Designing a nanobody against a Salarchaeum DUF371 protein

A proline in a surface loop marks this site on the target, a DUF371 domain-containing protein from Salarchaeum. Beside it run strands that mix nonpolar, polar and charged side chains. All structures and binding effects described here are computed, and none has been measured.

Target sequence: MEEVVHARGHENVSAEHASTFEVTTDDYLTPAGDCILAIDADRAPSDFSREFVDACQDTDSTITVVLETPDERVTITGSGHPDLAFENQRGHVGRTSTYVDDRTIMVDADAAAADLPRDFVTSLADGAPLTMALRVE

Starting nanobody: QVQLQESGGGLVQSGGSLRLSCAASRNIFTFHYMGWYRQAPGNQRELVASISIKGYTYYVDSVKGRFTISRDIAENTVYLQMNSLNPEDTAVYYCKGTEYSDGEFNDYWGKGTQVTVSS

In silico complex, binder last:
């Protein structure tokens, strides 16, 4: 079960947040948004299929996020959770914790924004396009 | 079964221009990225320019302002316009298409076209 989101980096991407990463449909990013990897996402969590959402609503589900720029791929693995609603219309948030809100797309993630390779982050700060692919098993 | 065919390489004097073409054997909107890479003798293959499925372009610093990536969707073709060429641009240029299927990003490469810039 898979969902794909297309976005792009921004000059204010820093990826310094220690517990989350985010991809947003917003068309702007200020320096305060230190979890945000990409803006202008073409889809929000509320756009995902019911079948994908149902599969994610289980703590035994494995959720895999692949983040790809033209030069690099980064994989983040985490878990589903019964409370993952996928109702937010703006942002996709991966969390290393088990906290769930309507932006949350995975819990127990094995990496946050600050854990991403700095060359990958530099590409995003230079405006590279980003594709986020989500898979649930 | 995906085929990418580069053309337009050749020999050009410093300061000159070339336009590379990459014809795809299928609809280029199946690729999340298409782009141009180059490899000079003794070096790693490196990104030059890319265009995403959404039309976002990206260039490495060494070619910004000199090279332009574009596409013709109807012809399933991606172009690289290379202006103000210098000898350091001498390399084999490769077209790449990237798609996501079956949980993986898959890369498809052309055979390459030689660009030689004489001083």
């Amino acid at each position: 079960m898979e969902e794909v989101v297309h976005a792009r980096g921004h000059e204010n991407v820093s990826a310094e947040h220690a517990s989350t990463f985010e991809v947003t449909t917003d068309d702007y990013l200020t320096p305060a948004g230190d979890c945000i990897l990409a803006i202008d996402a073409d889809r929000a969590p509320s756009d995902f299929s019911r079948e994908f959402v149902d599969a994610c609503q289980d703590t035994d589900s494995t959720i895999t996020v692949v983040l790809e720029t033209p030069d690099e791929r980064v994989t983040i693995t985490g878990s589903g959770h019964p409370d993952l609603a996928f109702e937010n219309q703006r942002g996709h948030v991966g969390r290393t914790s088990t906290y769930v809100d309507d932006r949350t797309i995975m819990v127990d993630a094995d990496a946050a924004a600050a854990d991403l390779p700095r060359d990958f982050v530099t590409s995003l700060a230079d405006g590279a396009p980003l594709t986020m692919a989500l898979r649930v098993e | 079964q995906v085929q990418l065919q580069e053309s337009g390489g050749g020999l050009v004097q410093s300061g000159g221009s070339l336009r590379l073409s990459c014809a795809a054997s299928r609809n280029i909107f199946t690729f999340h990225y298409m782009g141009w890479y180059r490899q000079a003798p003794g070096n790693q293959r490196e990104l030059v320019a890319s265009i995403s499925i959404k039309g976002y372009t990206y260039y490495v610093d060494s070619v910004k302002g000199r090279f332009t990536i574009s596409r013709d969707i109807a012809e399933n073709t991606v172009y690289l316009q290379m202006n103000s060429l210098n000898p350091e641009d001498t390399a084999v240029y490769y077209c790449k298409g990237t798609e996501y299927s079956d949980g993986e990003f898959n890369d498809y490469w052309g055979k390459g076209t030689q660009v030689t810039v004489s001083s």

Numbering is sequential along each chain and follows no antibody scheme. Every mutation is in the binder, and each trial is compared with the working design, the best so far.

1. What does Phe105Trp do in CDR3? Result: it is predicted to be damaging. The binder's Phe105 rests against target Val66, Glu68, Arg73, Thr131 and Ala133. Tryptophan keeps most of these neighbours but loses Ala133, suggesting that the larger ring fits this strand surface less well. Phenylalanine stays.

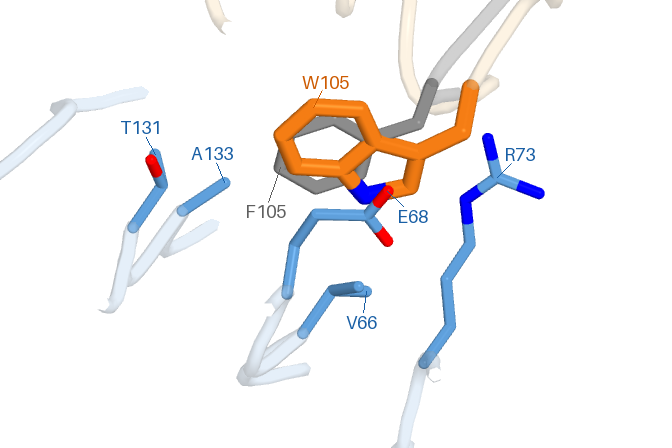
Phe105Trp with target Val66, Glu68, Arg73, Thr131 and Ala133, showing the old side chain in gray, the new in orange and the target in blue. Throughout, dashed lines are the polar contacts of just the one model drawn; the text counts only contacts that most of the models share.

2. How does Phe105Leu fare? Result: this mutation is predicted to be damaging and is dropped. Leucine reaches only target Glu68 and Arg73, leaving Val66, Thr131 and Ala133. Being nonpolar is apparently not enough without the reach of a flat ring.

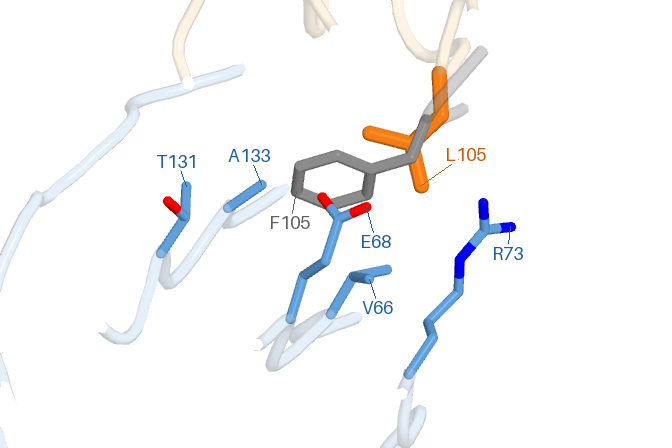
Phe105Leu beside target Val66, Glu68, Arg73, Thr131 and Ala133.

3. What follows from Tyr56Glu in CDR2 with Tyr100His in CDR3? Result: the pair is predicted to be severely damaging, and neither is kept. The binder's Tyr56 lies against target Arg8, and its Tyr100 covers target Glu2, Val4 and Ala133. With both replaced, no reliable binding arrangement emerges. Lost aromatic packing is a plausible cause, but the blame cannot be divided.

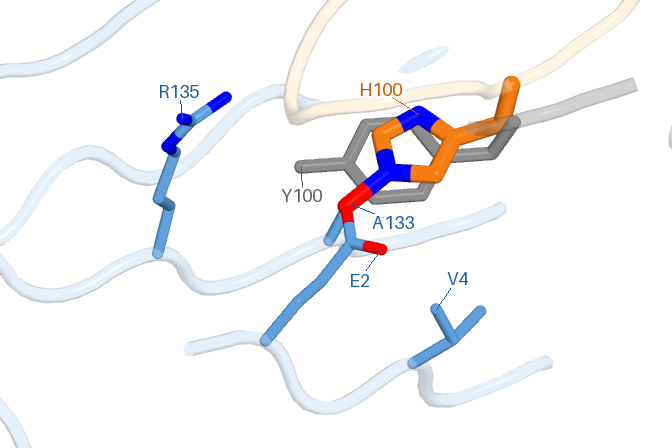
Tyr100His with target Glu2, Val4, Ala133 and Arg135.

4. What is the effect of His32Asn in CDR1? Result: it is predicted to be advantageous, and Asn32 enters the working design. Histidine touches target Val4, His6 and Thr131, whereas the smaller asparagine packs only against His6. The contacts do not explain the gain.

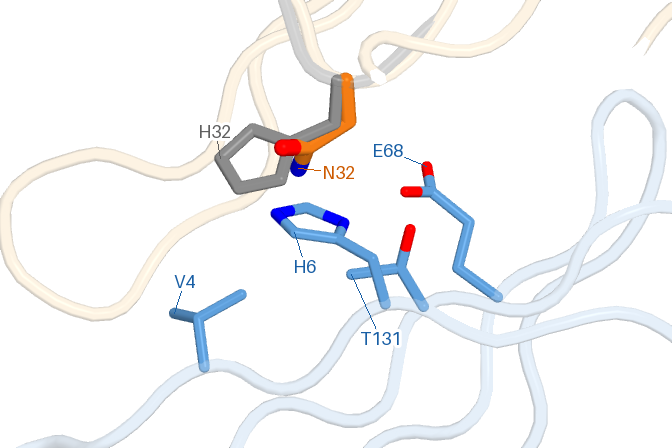
His32Asn near target Val4, His6, Glu68 and Thr131.

5. What happens with Ser52Thr in CDR2? Result: the change is predicted to be damaging, so serine remains. Both side chains touch target Pro129, but the binder's Tyr33 rearranges its contacts. It loses packing on target Thr69 and hydrogen bonds to the backbone of Glu68 and Pro129, while gaining one to the backbone of Pro70. Threonine's extra methyl group may disturb the fit of that ring.

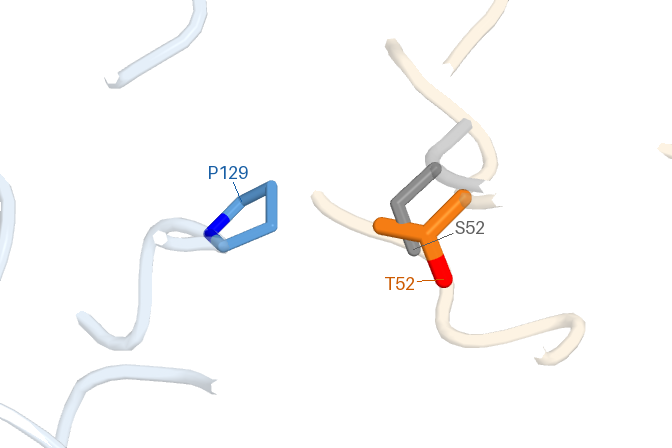
Ser52Thr next to target Pro129.

6. How do Tyr33Asn in CDR1 and Asp107Asn in CDR3 act together? Result: they are predicted to be severely damaging and are discarded. The binder's Tyr33 packs and hydrogen-bonds around target Glu68, Pro129 and Thr131. Its Asp107 forms a salt bridge with target Arg73, though it also sits near the like-charged Glu68. The mutant docks differently, with Asn33 bonding to target Asp115 and Asn107 to the backbone of target Asp110. Losing the ring, the charge or both may unseat the original arrangement.

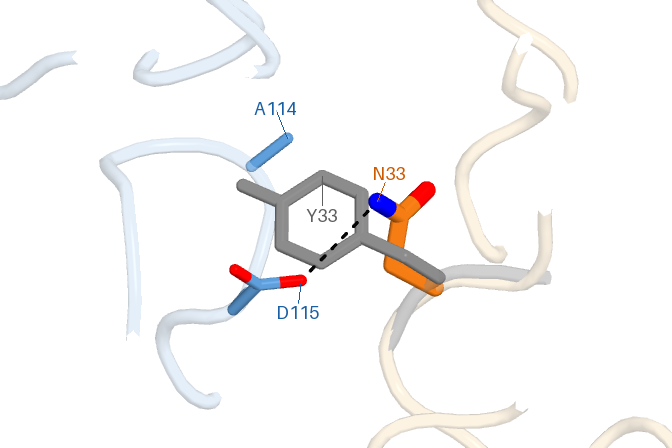
Tyr33Asn with target Ala114 and Asp115, the old binder overlaid on the new pose.

7. What comes of combining Ser52Asp and Phe105Tyr? Result: the combination is predicted to be damaging, and the working design stands. Aspartate only grazes target Pro129, and tyrosine loses target Ala133. Each mutation adds polarity beside a nonpolar side chain, so either could be responsible.

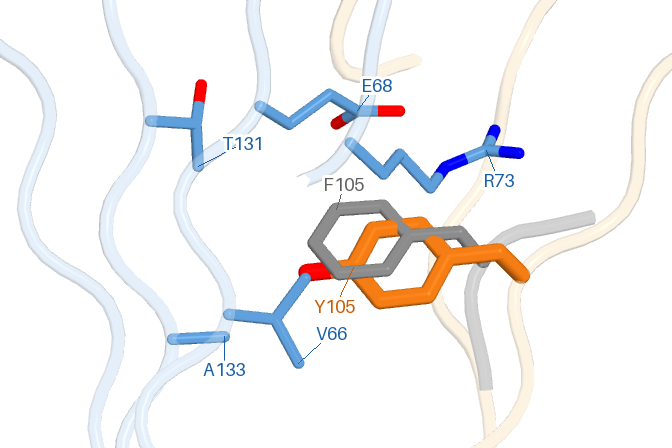
Phe105Tyr with target Val66, Glu68, Arg73, Thr131 and Ala133.

8. What does Tyr56Trp do in CDR2? Result: tryptophan is predicted to be advantageous and is carried forward. In the working design, tyrosine packs against target Arg8 and Pro129. Tryptophan keeps both and extends to target His6, Ala7 and Asp40. Its broad ring system probably helps by covering more of this strand and the neighbouring loops.

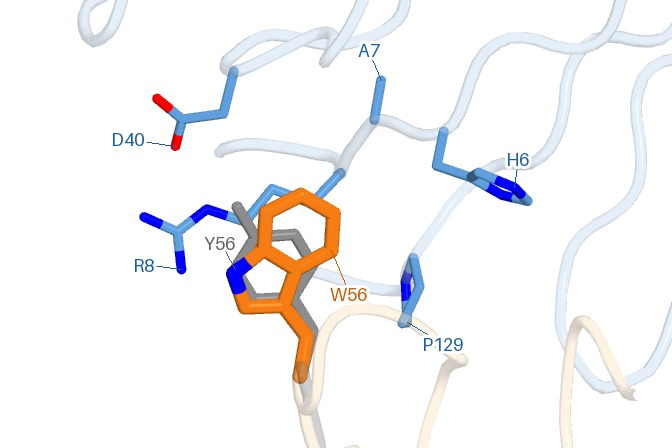
Tyr56Trp with target His6, Ala7, Arg8, Asp40 and Pro129.

9. How does CDR1 respond to Asn32Glu with Tyr33Phe? Result: together they are predicted to be advantageous, and both join the working design. Asparagine by now only brushes the target, while the longer glutamate hydrogen-bonds to target His6 and Thr131. Phenylalanine gives up tyrosine's hydrogen bonds but keeps its packing on target Glu68, Thr69, Pro70, Pro129 and Thr131, adding Leu130. The binder's Leu47 also gains contact with target Pro70, and its Tyr100 bonds to target Glu2. Glutamate may take over the polar role at Thr131, but neither mutation can be credited alone.

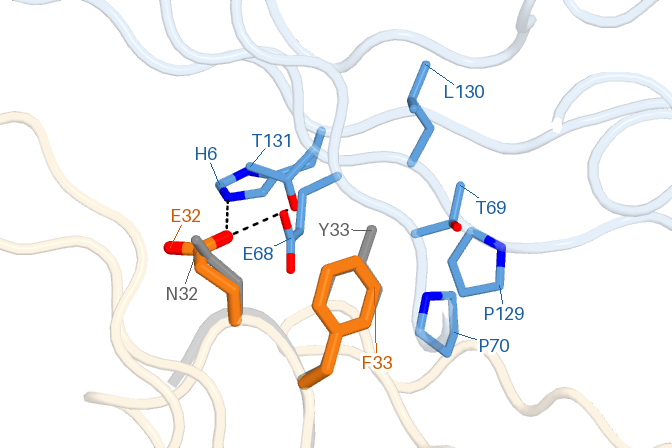
Asn32Glu and Tyr33Phe with target His6, Glu68, Thr69, Pro70, Pro129, Leu130 and Thr131.

10. What about Asp102Ala in CDR3? Result: it is predicted to be tolerated, with essentially no change, and is not adopted. Aspartate and alanine both just skim target Glu2, so this side chain seems to contribute little.

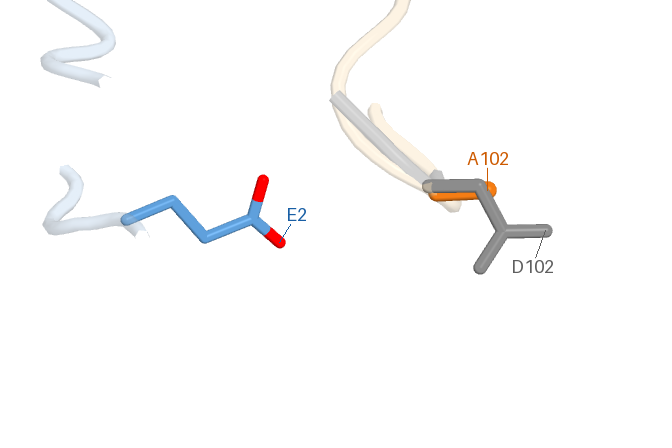
Asp102Ala near target Glu2.

11. What happens when Glu32Asn accompanies Lys96Met in CDR3? Result: this pairing is predicted to be damaging and is set aside. Asparagine touches target His6 and Thr131 without glutamate's hydrogen bonds, and methionine loses lysine's faint contact with target Pro70. The binder's Trp56, Tyr100 and Phe105 also lose contacts, with target Pro129, Glu2 and Thr131 respectively. This fits a useful role for glutamate, although Lys96Met may share the cost.

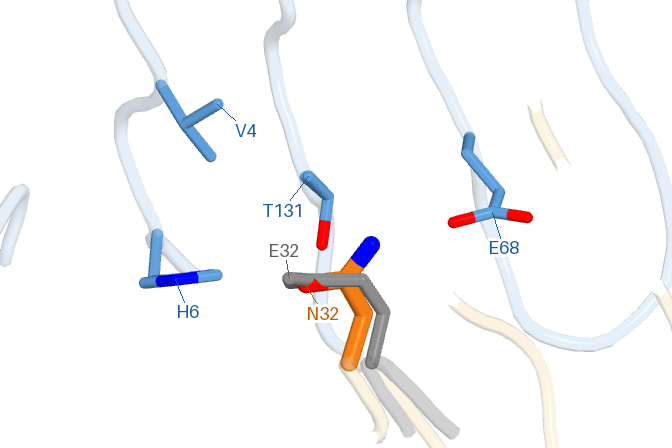
Glu32Asn with target Val4, His6, Glu68 and Thr131.

12. How do Glu32Tyr and Phe105Tyr fare together? Result: the predicted effect is severely damaging, and neither is retained. The binder's Tyr32 packs against target Val4, His6 and Thr131 but lacks glutamate's hydrogen bonds. Its Tyr105 loses target Thr131 and Ala133, and its Tyr100 loses target Val4. The added bulk may stop the binder from settling against these strands.

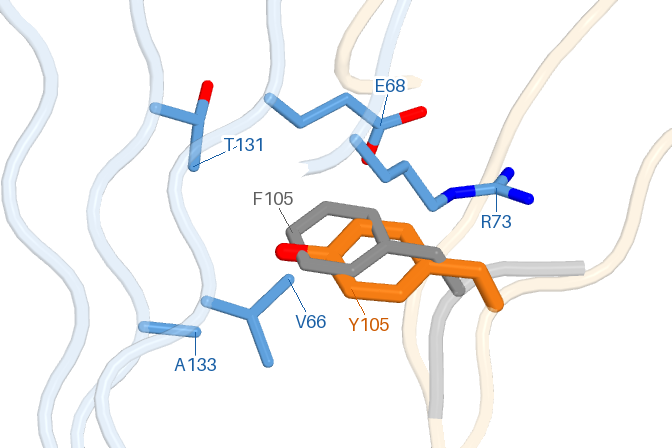
Phe105Tyr among target Val66, Glu68, Arg73, Thr131 and Ala133.

13. What does Gly103Gln do in CDR3? Result: glutamine is predicted to be tolerated, making no clear difference, so glycine stays. Glycine's backbone hydrogen-bonds to target Glu2. With glutamine, the backbone bonds to target Arg135 instead, and the residue packs against it. The exchange appears to be roughly even.

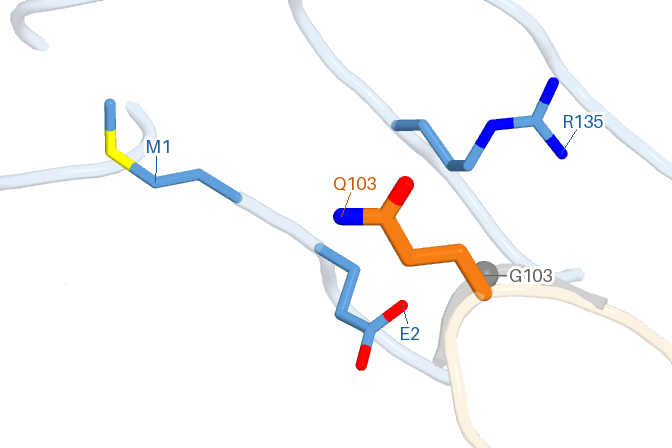
Gly103Gln with target Met1, Glu2 and Arg135.

14. What follows from Phe33Trp with Ile53Gln in CDR2? Result: the two are predicted to be damaging and are left out. Tryptophan loses target Leu130 and Thr131, and glutamine hardly reaches target His6, where isoleucine packs. The binder's Trp56 also loses target His6 and Pro129, and its Lys64 loses a salt bridge with target Asp126. An oversized ring, a lost nonpolar contact or both could loosen the interface.

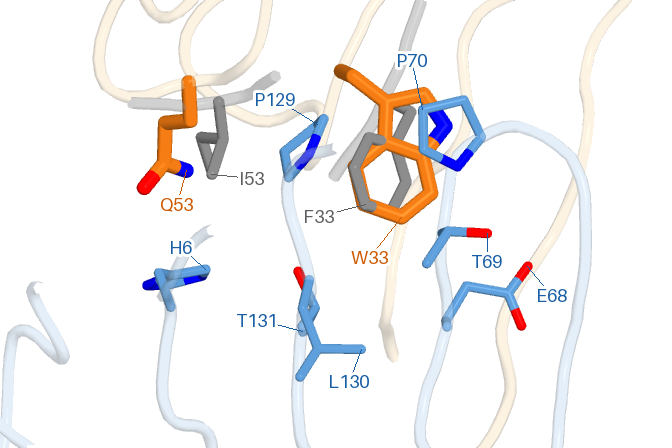
Phe33Trp and Ile53Gln with target His6, Glu68, Thr69, Pro70, Pro129, Leu130 and Thr131.

15. How does Asp102Ser combine with Phe105Tyr? Result: the pair is predicted to be damaging, leaving the working design unchanged. Serine only brushes target Glu2 and Arg135, while tyrosine loses target Thr131 and Ala133. The binder's Phe33 loses target Leu130, and its Leu47 loses target Pro70. Since position 102 tolerates alanine, tyrosine's hydroxyl is the likelier cause, though Phe105Tyr is never tested alone.

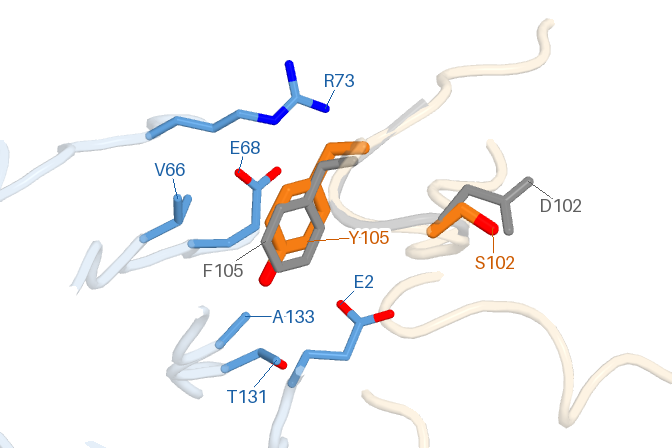
Asp102Ser and Phe105Tyr with target Glu2, Val66, Glu68, Arg73, Thr131 and Ala133.

The best design overall comes from trial 9 and carries His32Glu, Tyr33Phe and Tyr56Trp. It is predicted to bind far better than the starting nanobody, and its interface is modelled with confidence.

Final nanobody: QVQLQESGGGLVQSGGSLRLSCAASRNIFTFEFMGWYRQAPGNQRELVASISIKGWTYYVDSVKGRFTISRDIAENTVYLQMNSLNPEDTAVYYCKGTEYSDGEFNDYWGKGTQVTVSS

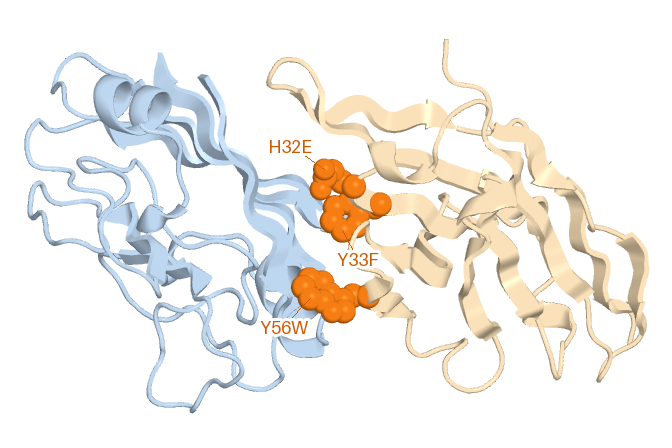
The whole final complex, with the target pale blue, the binder pale orange and side chains that differ from the start as orange spheres.

What does this target want from a binder? The predictions favor aromatic rings sized to each patch: Phe33 against target Pro70, Pro129 and Thr131, Phe105 reaching target Val66 and Ala133, and the larger Trp56 across target His6 to Arg8. Alongside Phe33, they favor Glu32, which hydrogen-bonds to target His6 and Thr131, and at binder position 52 they favor a small serine.

The modelled interface also retains the binder's Tyr100 over target Glu2 and Val4, its Tyr58 over target Asp126 to Pro129, and its Ile53 on target His6. Salt bridges link binder Lys54, Lys64 and Asp107 to target Asp42, Asp126 and Arg73 respectively. None of these is tested alone. Binder positions 102 and 103 appear more forgiving.

The predictions argue against tryptophan or leucine at binder position 105 and threonine at 52. With less certainty, because the mutations come in pairs, they also disfavor tyrosine at 32 or 105, tryptophan at 33, and smaller polar replacements for the rings at 33, 56 and 100.